Side-chain preferences of an antibody Fv modelled against 3-ketoacyl-ACP reductase

An exposed β-strand flanked by nonpolar side chains poses a mixed chemical problem: its backbone needs hydrogen-bond partners, while the surrounding surface is best shielded from water. The site considered here, on a 3-ketoacyl-ACP reductase from Pseudomonadota, combined such a strand with neighbouring helices and a loop bearing both aliphatic and charged residues. All structures and outcomes below were predicted computationally, and none was tested in the laboratory.

Target sequence: MTRAAVPLLREGAAIVNVASDTALWGAPRLMAYVASKGAVIAMTRSMARELGEKRIRINAIAPGLTRVEATEYVPAERHQLYENGRALSGAQQPEDVTGSVVWLLSDLSRFITGQLIPVNGGFVFN

Starting Fv: VH: QVQLVESGGGVVRPGRSLRLSCAASGFTFSSYEMNWVRQAPGKGLEWVAYISKGGSKKYYRDSVKGRFTISRDDSKNTLYLQMNSLRTEDTAVYYCARFPGGGMWILNLPGLPPVWGLGTTVTVSS VL: DIVMTQSPLSLSVTPGEPASISCRSSQSLQLIPFIYLLDWYLQKPGHSPQLLIYLGGNRASGVPDRFSGSGSGTEYTLKISRVEAEDVGVYYCMQELMLPDTFGQGTKLEIK

Computed backbone of the complex, before any changes:
């Protein structure tokens, strides 16, 4: 991969990687999932340095448990753990996460790279 | 719903001009780079022109440089292709398209879906 | 421009059997590990193209899991584990690493 090909032709290129706040608080009985999301965090940091010469930014978000059809199978007790433990109490909706993604993809975050942003209503801090 | 609708195609003689329009709805048009892609009868997809967010960068395939002009009016959510000095080899169905990613890449979640119009037919014949 | 070369250009498959379509790029499309800036489209007869796979291996919403994408370096593969009648059409790879985004020539898939 040559550094001259990508950044010269595609201004404002940015990547958002999706980790999980489970990698921050250490969700039990999810060790493989937590490990994979920890790898996403580490890769984000490393790739930020490699992509910086091309003016490509890469950041990760660490969402908390979000109420969607794909997470309905998650036990009610895990949902309640999150909902009760957040600083912004209650269920997290998809709309609570998408703004952070849009922001990190936009020029409004043009000097932010290599960072992990928890988006979980303050359930855990980074 | 997310939609692109092309118009302005027709039958013209060589040397004439046509202006294609593409009306966008259901998404924030001004936030995306846009493309025109064409497909000659019985042939494959062929990229034609690109315009950046805001319209500051434009690129064209070599065979249309100097004859075609891509433009956008973000206040009207409309993409344009001005086609001058038309030739028989320009005969094709013309699609406007928002490609996946477009320099805004999301990893480990479903990305932004592409949007293609249904196409408008341009026939250049004597 | 990055040149995309597909093979085969035509493929005839017995229903229920696997199919494999290759795409070769003139330079590596790998942006970061596990992400290739390569997408796969299917254009069914009479329709505009529909996305199957994006960023190398990610299935688009609503795409059956019999479709998968893989690749490394300059070589990329779309696999269909069991071809169905609805899979008929022309398959295109497209790169989005470098402007202009460019397509392969297309691979026509037919049912025997």
């Amino acid at each position: 991969m040559t550094r001259a090909a990508v950044p010269l032709l595609r201004e404002g290129a940015a990547i958002v990687n999706v980790a999980s706040d489970t990698a921050l608080w250490g969700a039990p009985r999810l060790m493989a999932y937590v490990a994979s999301k920890g790898a996403v965090i580490a890769m984000t940091r490393s790739m930020a340095r490699e992509l910086g010469e091309k003016r490509i930014r890469i950041n990760a978000i660490a969402p908390g448990l979000t109420r969607v059809e794909a997470t309905e199978y998650v036990p009610a007790e895990r949902h309640q753990l999150y909902e009760n433990g957040r600083a912004l109490s209650g269920a997290q909706q998809p709309e609570d996460v998408t703004g952070s993604v849009v922001w990190l993809l936009s020029d409004l975050s043009r000097f932010i790279t290599g960072q992990l942003i928890p988006v979980n209503g303050g359930f855990v801090f980074n | 719903q997310v939609q692109l609708v092309e118009s302005g195609g027709g039958v013209v003689r060589p040397g004439r001009s046509l202006r294609l329009s593409c009306a966008a709805s259901g998404f924030t048009f001004s936030s995306y780079e846009m493309n025109w892609v064409r497909q000659a009868p019985g042939k494959g997809l062929e990229w034609v022109a690109y315009i950046s967010k805001g319209g500051s960068k434009k690129y064209y395939r070599d065979s249309v440089k100097g004859r075609f002009t891509i433009s956008r009016d973000d206040s009207k959510n409309t993409l344009y292709l001005q086609m001058n000095s038309l030739r028989t080899e320009d005969t094709a169905v013309y699609y406007c398209a928002r490609f996946p990613g477009g320099g805004m890449w999301i990893l480990n979640l479903p990305g932004l879906p592409p949007v293609w119009g249904l196409g408008t037919t341009v026939t250049v014949s004597s | 421009d990055i040149v995309m070369t597909q093979s085969p250009l035509s493929l005839s498959v017995t229903p229920g059997e696997p199919a494999s379509i290759s795409c070769r790029s003139s330079q590596s499309l790998q942006l970061i590990p596990f992400i290739y800036l390569l997408d796969w489209y299917l254009q069914k007869p009479g329709h505009s193209p529909q996305l199957l796979i994006y960023l190398g291996g990610n299935r688009a919403s609503g795409v059956p899991d019999r479709f998968s994408g893989s690749g490394s370096g300059t070589e990329y593969t779309l696999k269909i584990s069991r071809v169905e009648a609805e899979d008929v059409g022309v398959y295109y790879c497209m790169q989005e690493l470098m402007l202009p985004d460019t397509f392969g020539q297309g691979t026509k898939l037919e049912i025997k």

Residues are numbered sequentially along each chain, not by an antibody scheme, and those of the binder are marked VH or VL. In the starting model, CDR-H3 ran along target strand A14 to V18, CDR-L1 lay against target M43, M47 and L51, and residues from both chains surrounded target R10. Each mutant was made from, and compared with, the current lead, initially the starting Fv.

1. VH G103F ranked lower than the starting Fv and was not kept. The glycine, in CDR-H3, had formed a main-chain hydrogen bond with target A14, whereas the mutant could not be placed reliably on the target. Strand pairing here may require a backbone shape or a closeness of approach that phenylalanine does not allow.

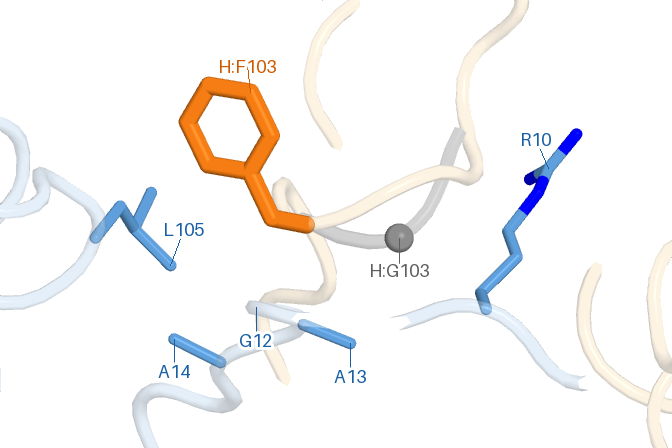
VH G103F near target G12, A13, A14 and L105, with the old side chain in gray, the new one in orange and target residues in blue. Each close-up shows one of several predicted models, with close polar atoms joined by dashes; the text follows the consensus of the predictions, so the two can differ.

2. With VL L97Y, predicted affinity was far higher, and this mutant became the current lead. The leucine, in CDR-L3, had made no consistent contact with the target, and the tyrosine only grazed target L9. Elsewhere, VL F34 lost its contact with target M43. These small changes did not explain so large a gain.

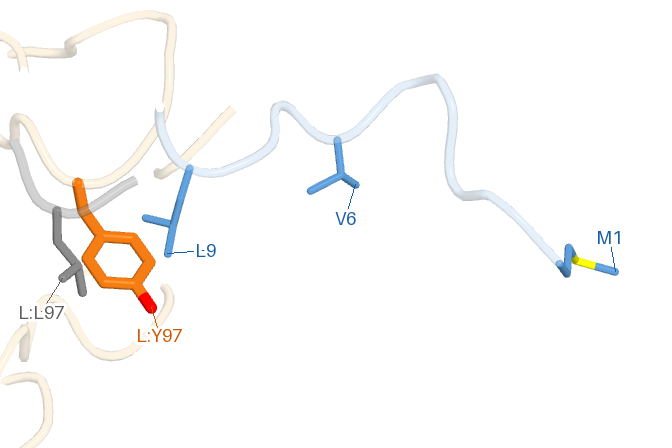
VL L97Y with target M1, V6 and L9.

3. VL L31I left predicted affinity about the same, and the current lead was retained. In CDR-L1, the leucine had rested against target I15 and L51, while the isoleucine reached only the latter. The two isomers are similarly nonpolar, and preserving the contact with the helix may have been sufficient.

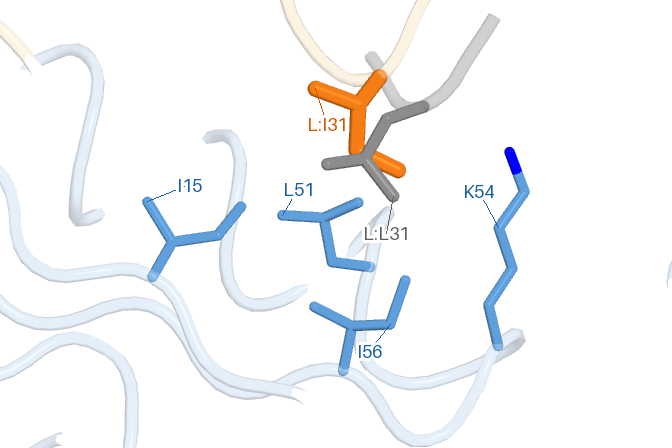
VL L31I among target I15, L51, K54 and I56.

4. VL L99W was expected to reduce affinity greatly and was discarded. This CDR-L3 leucine had lain against target R10, but with tryptophan no dependable binding arrangement emerged. Leucine can cover the aliphatic stretch of an arginine compactly, whereas the much larger indole may have crowded target R10 and the acidic binder residues around it.

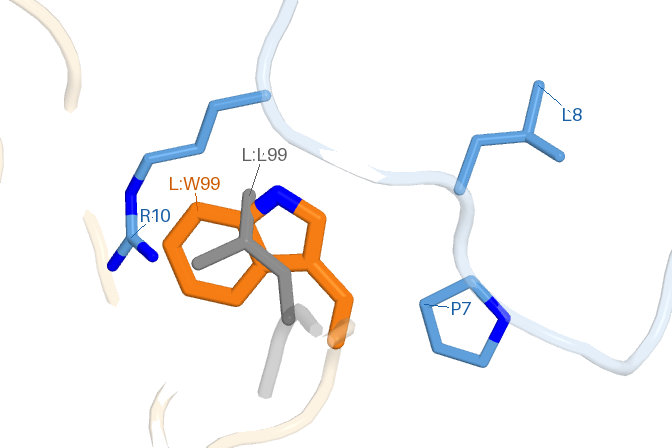
VL L99W, superimposed on the earlier design's pose, with target P7, L8 and R10.

5. The VH E33N mutant ranked far lower, so the glutamate stayed. From CDR-H1, it had formed a salt bridge with target R10; after the edit, the position of the Fv was uncertain. Asparagine is both neutral and shorter, so lost charge, lost reach or both could have been responsible. VL D101, the other acidic partner of the arginine, apparently could not compensate.

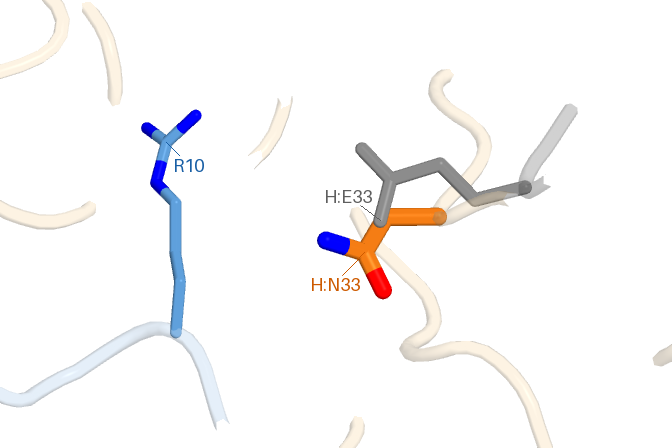
VH E33N beside target R10.

6. VL M98R ranked about level with the current lead and was not adopted. The CDR-L3 methionine had contacted target P7 and L8, whereas the arginine leaned on target L9, and VL L31 and VL I32 both lost contact with target L51. The position thus appeared to tolerate a charge, perhaps because the long aliphatic stem of arginine could still meet the nonpolar part of the loop.

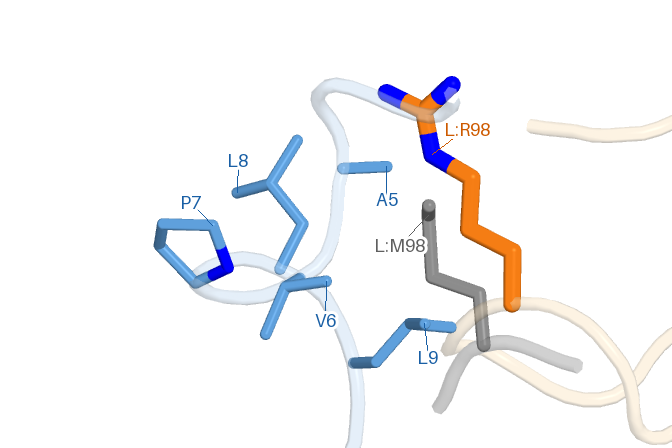
VL M98R alongside target residues A5 to L9.

7. Predicted affinity was far lower for VH L107R, which was set aside. The CDR-H3 leucine had nestled against target I15 and N17 while its backbone hydrogen-bonded to those of target V16 and V18. The arginine mutant gave no trustworthy model of the complex. Placing a long, charged side chain in this close-fitting region probably carried a desolvation cost and may have disturbed the strand pairing.

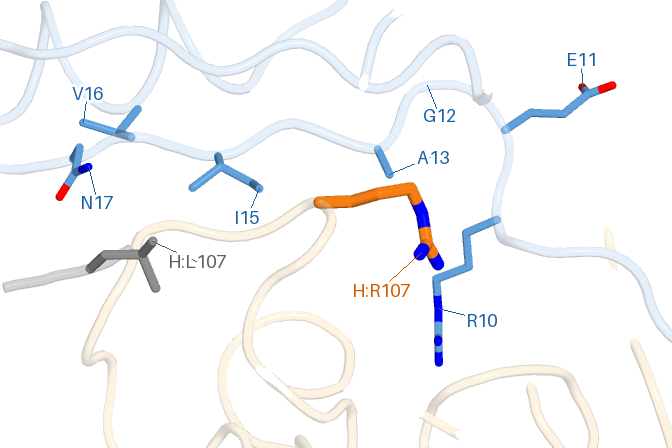
VH L107R, superimposed on the earlier design's pose, with target residues including I15, V16 and N17.

8. VL M98Y was expected to enhance affinity and was carried forward together with VL L97Y. Where the methionine had touched target P7 and L8, the tyrosine lay against target P7 and L9. Target L8 meanwhile gained a contact with VH Y59 and a main-chain hydrogen bond with VL L99. Aromatic rings often sit well against proline, and this more rigid side chain may have helped seat the target loop between the two chains.

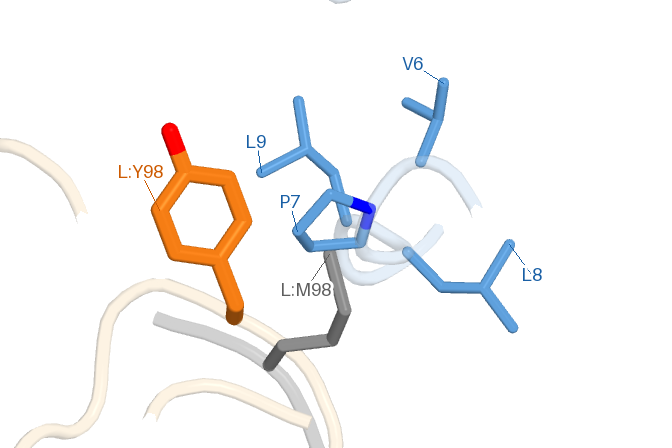
VL M98Y with target V6, P7, L8 and L9.

9. The combination of VH W105Y, VH I106Y and VL Y97M ranked far lower, and none of its edits was kept. In the current lead, VH W105 covered target A13 and I15 and paired with the backbone of target A14 and V16, while VH I106 met target V101 and L105 on a helix. VL Y97 by now rested on target L9 and hydrogen-bonded to target K54. The mutant could not be positioned with any certainty. A smaller ring on the strand or a bulkier, more polar group against the helix might have been costly, but the effects of the edits could not be separated.

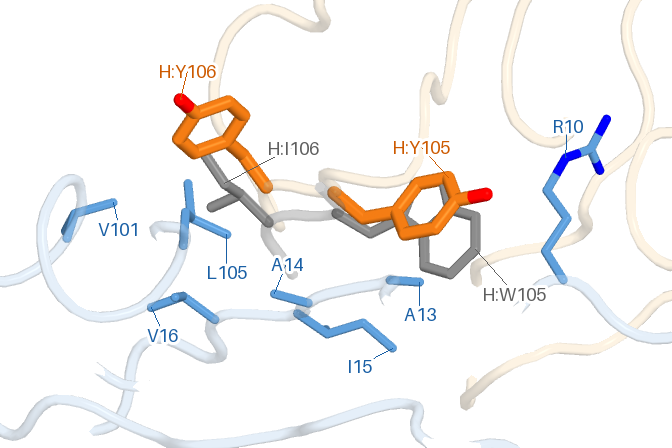
VH W105Y and VH I106Y with target A13 to V16, V101 and L105.

10. The combination of VH L112I, VL I35L and VL Y97L ranked higher and became the current lead. Neither VH 112 in CDR-H3 nor VL 35 in CDR-L1 contacted the target consistently, before or after. The restored leucine at VL 97 gave up the hydrogen bond to target K54 but held the contact with target L9, which it had lacked in the starting Fv. The neighbouring VL Y98 may have changed what suited this position. The contacts did not account for the gain, however, and no single edit could be credited.

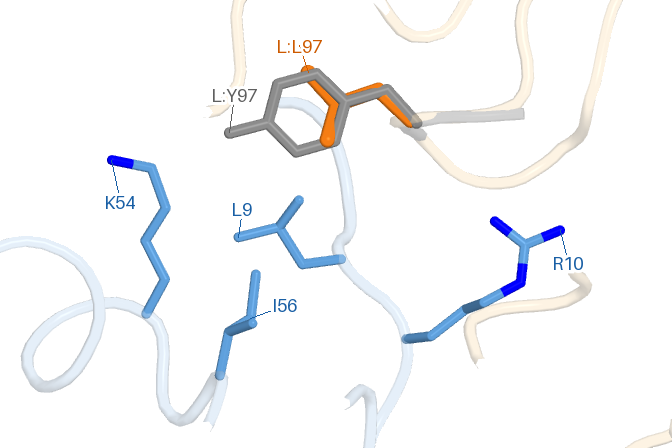
VL Y97L with target L9, R10, K54 and I56.

11. For VH N108A, predicted affinity was lower, and the asparagine was retained. This CDR-H3 residue had hydrogen-bonded to target N17 and sat against target V18. Alanine lost the hydrogen bond and only brushed the valine, and the main-chain bond from VH L107 to target V18 also disappeared. The asparagine therefore seemed to help fasten this end of the paired strands.

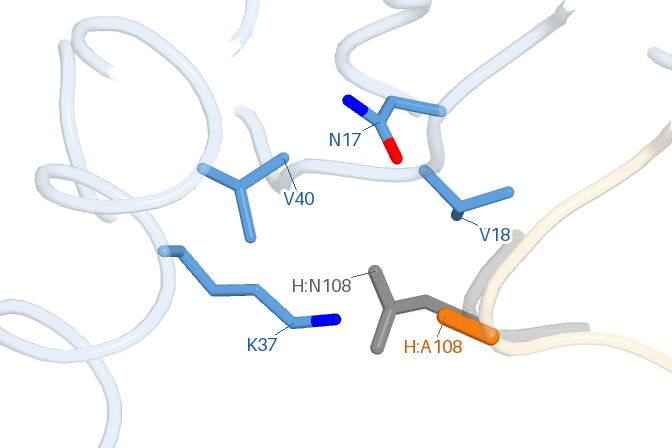
VH N108A near target N17, V18, K37 and V40.

12. VH W105I was expected to reduce affinity sharply and was not carried forward. Isoleucine preserved the main-chain bonds to target A14 and V16 and the contact with target I15, but no longer covered target A13. VH E33 also lost its close packing against target R10, although VL L97 gained a main-chain bond to that arginine and VL Y98 reached target L8. Since the pairing survived, the result suggested that the broad indole surface mattered in its own right.

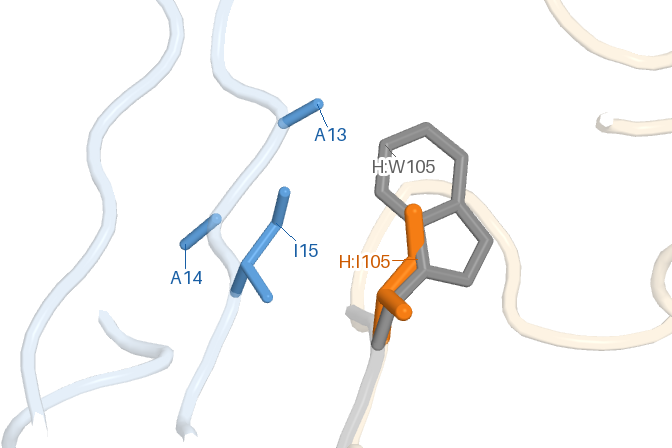
VH W105I beside target A13, A14 and I15.

13. VL Y98I ranked lower, leaving the current lead in place. The tyrosine had spanned target P7 and L9, whereas the isoleucine touched target L8 instead. Framework residue VL I2 lost its contact with target P7, while VL F34 regained one with target M43. A short, branched side chain was probably less able than a flat ring to cover the proline end of the loop.

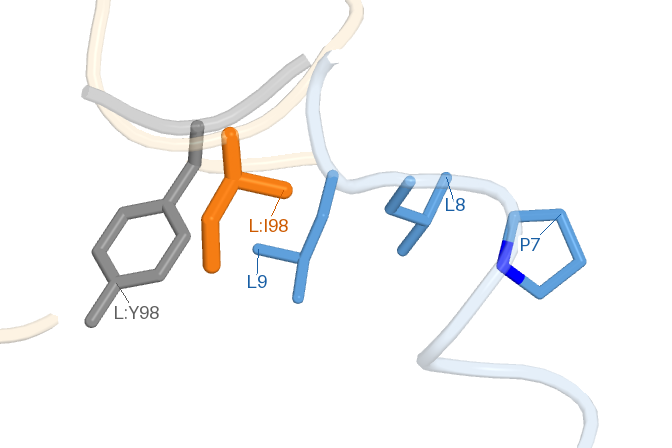
VL Y98I with target P7, L8 and L9.

14. Predicted affinity was lower with VL L97W, so the leucine remained. Tryptophan kept the contact with target L9 and added one with target K54, so the contacts alone did not explain the decline. The indole may have been awkward to accommodate, although the earlier result with tyrosine argued against a general intolerance of aromatic rings here.

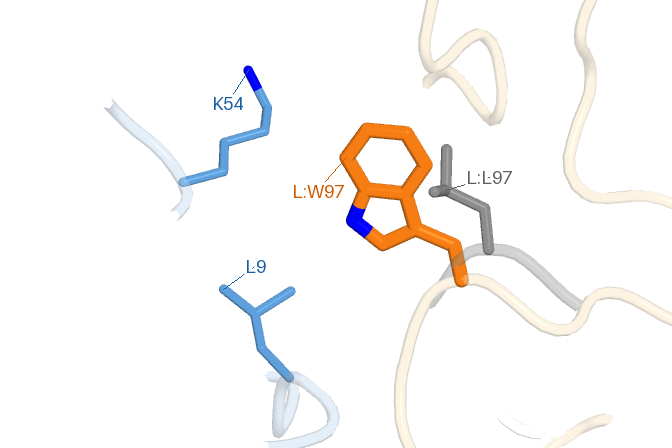
VL L97W with target L9 and K54.

The highest-ranked design was mutant 10, which differed from the starting Fv by VH L112I, VL I35L and VL M98Y, with VL 97 returned to leucine. Its predicted affinity was far higher than that of the start, and its interface was modelled with confidence.

Final Fv: VH: QVQLVESGGGVVRPGRSLRLSCAASGFTFSSYEMNWVRQAPGKGLEWVAYISKGGSKKYYRDSVKGRFTISRDDSKNTLYLQMNSLRTEDTAVYYCARFPGGGMWILNLPGIPPVWGLGTTVTVSS VL: DIVMTQSPLSLSVTPGEPASISCRSSQSLQLIPFLYLLDWYLQKPGHSPQLLIYLGGNRASGVPDRFSGSGSGTEYTLKISRVEAEDVGVYYCMQELYLPDTFGQGTKLEIK

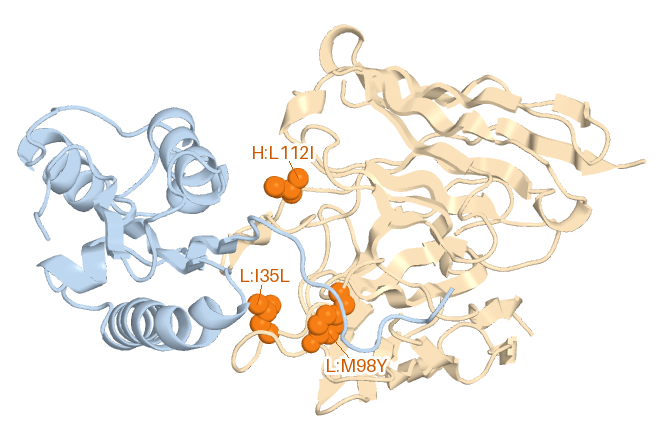
The whole final complex, with the target in pale blue, the binder in pale orange and side chains that differ from the start as orange spheres.

Taken together, the predictions favored a CDR-H3 that paired with target strand A14 to V18 and covered it with well-fitted side chains: glycine at VH 103, a broad aromatic tryptophan at VH 105, nonpolar leucine at VH 107 and hydrogen-bonding asparagine at VH 108. Nonpolar residues also met the helices, with VH M104 and VH I106 on the patch formed by target V101 and L105, and VL L31, I32 and P33 on that formed by target M47 and L51. Of these helix contacts, only VL 31 was varied alone, and it accepted either leucine or isoleucine.

On the target loop, the favored arrangement held target R10 between acidic VH E33 and VL D101, the latter never varied, with a compact leucine at VL 99. Tyrosine was preferred at VL 98, against target P7 and L9, while the choice between leucine and tyrosine at VL 97 may have depended on its neighbours. The predictions argued against large rings at VH 103 or VL 99, tryptophan at VL 97, arginine at VH 107, a shorter neutral residue at VH 33, and smaller aliphatic replacements at VH 105, VH 108 or VL 98.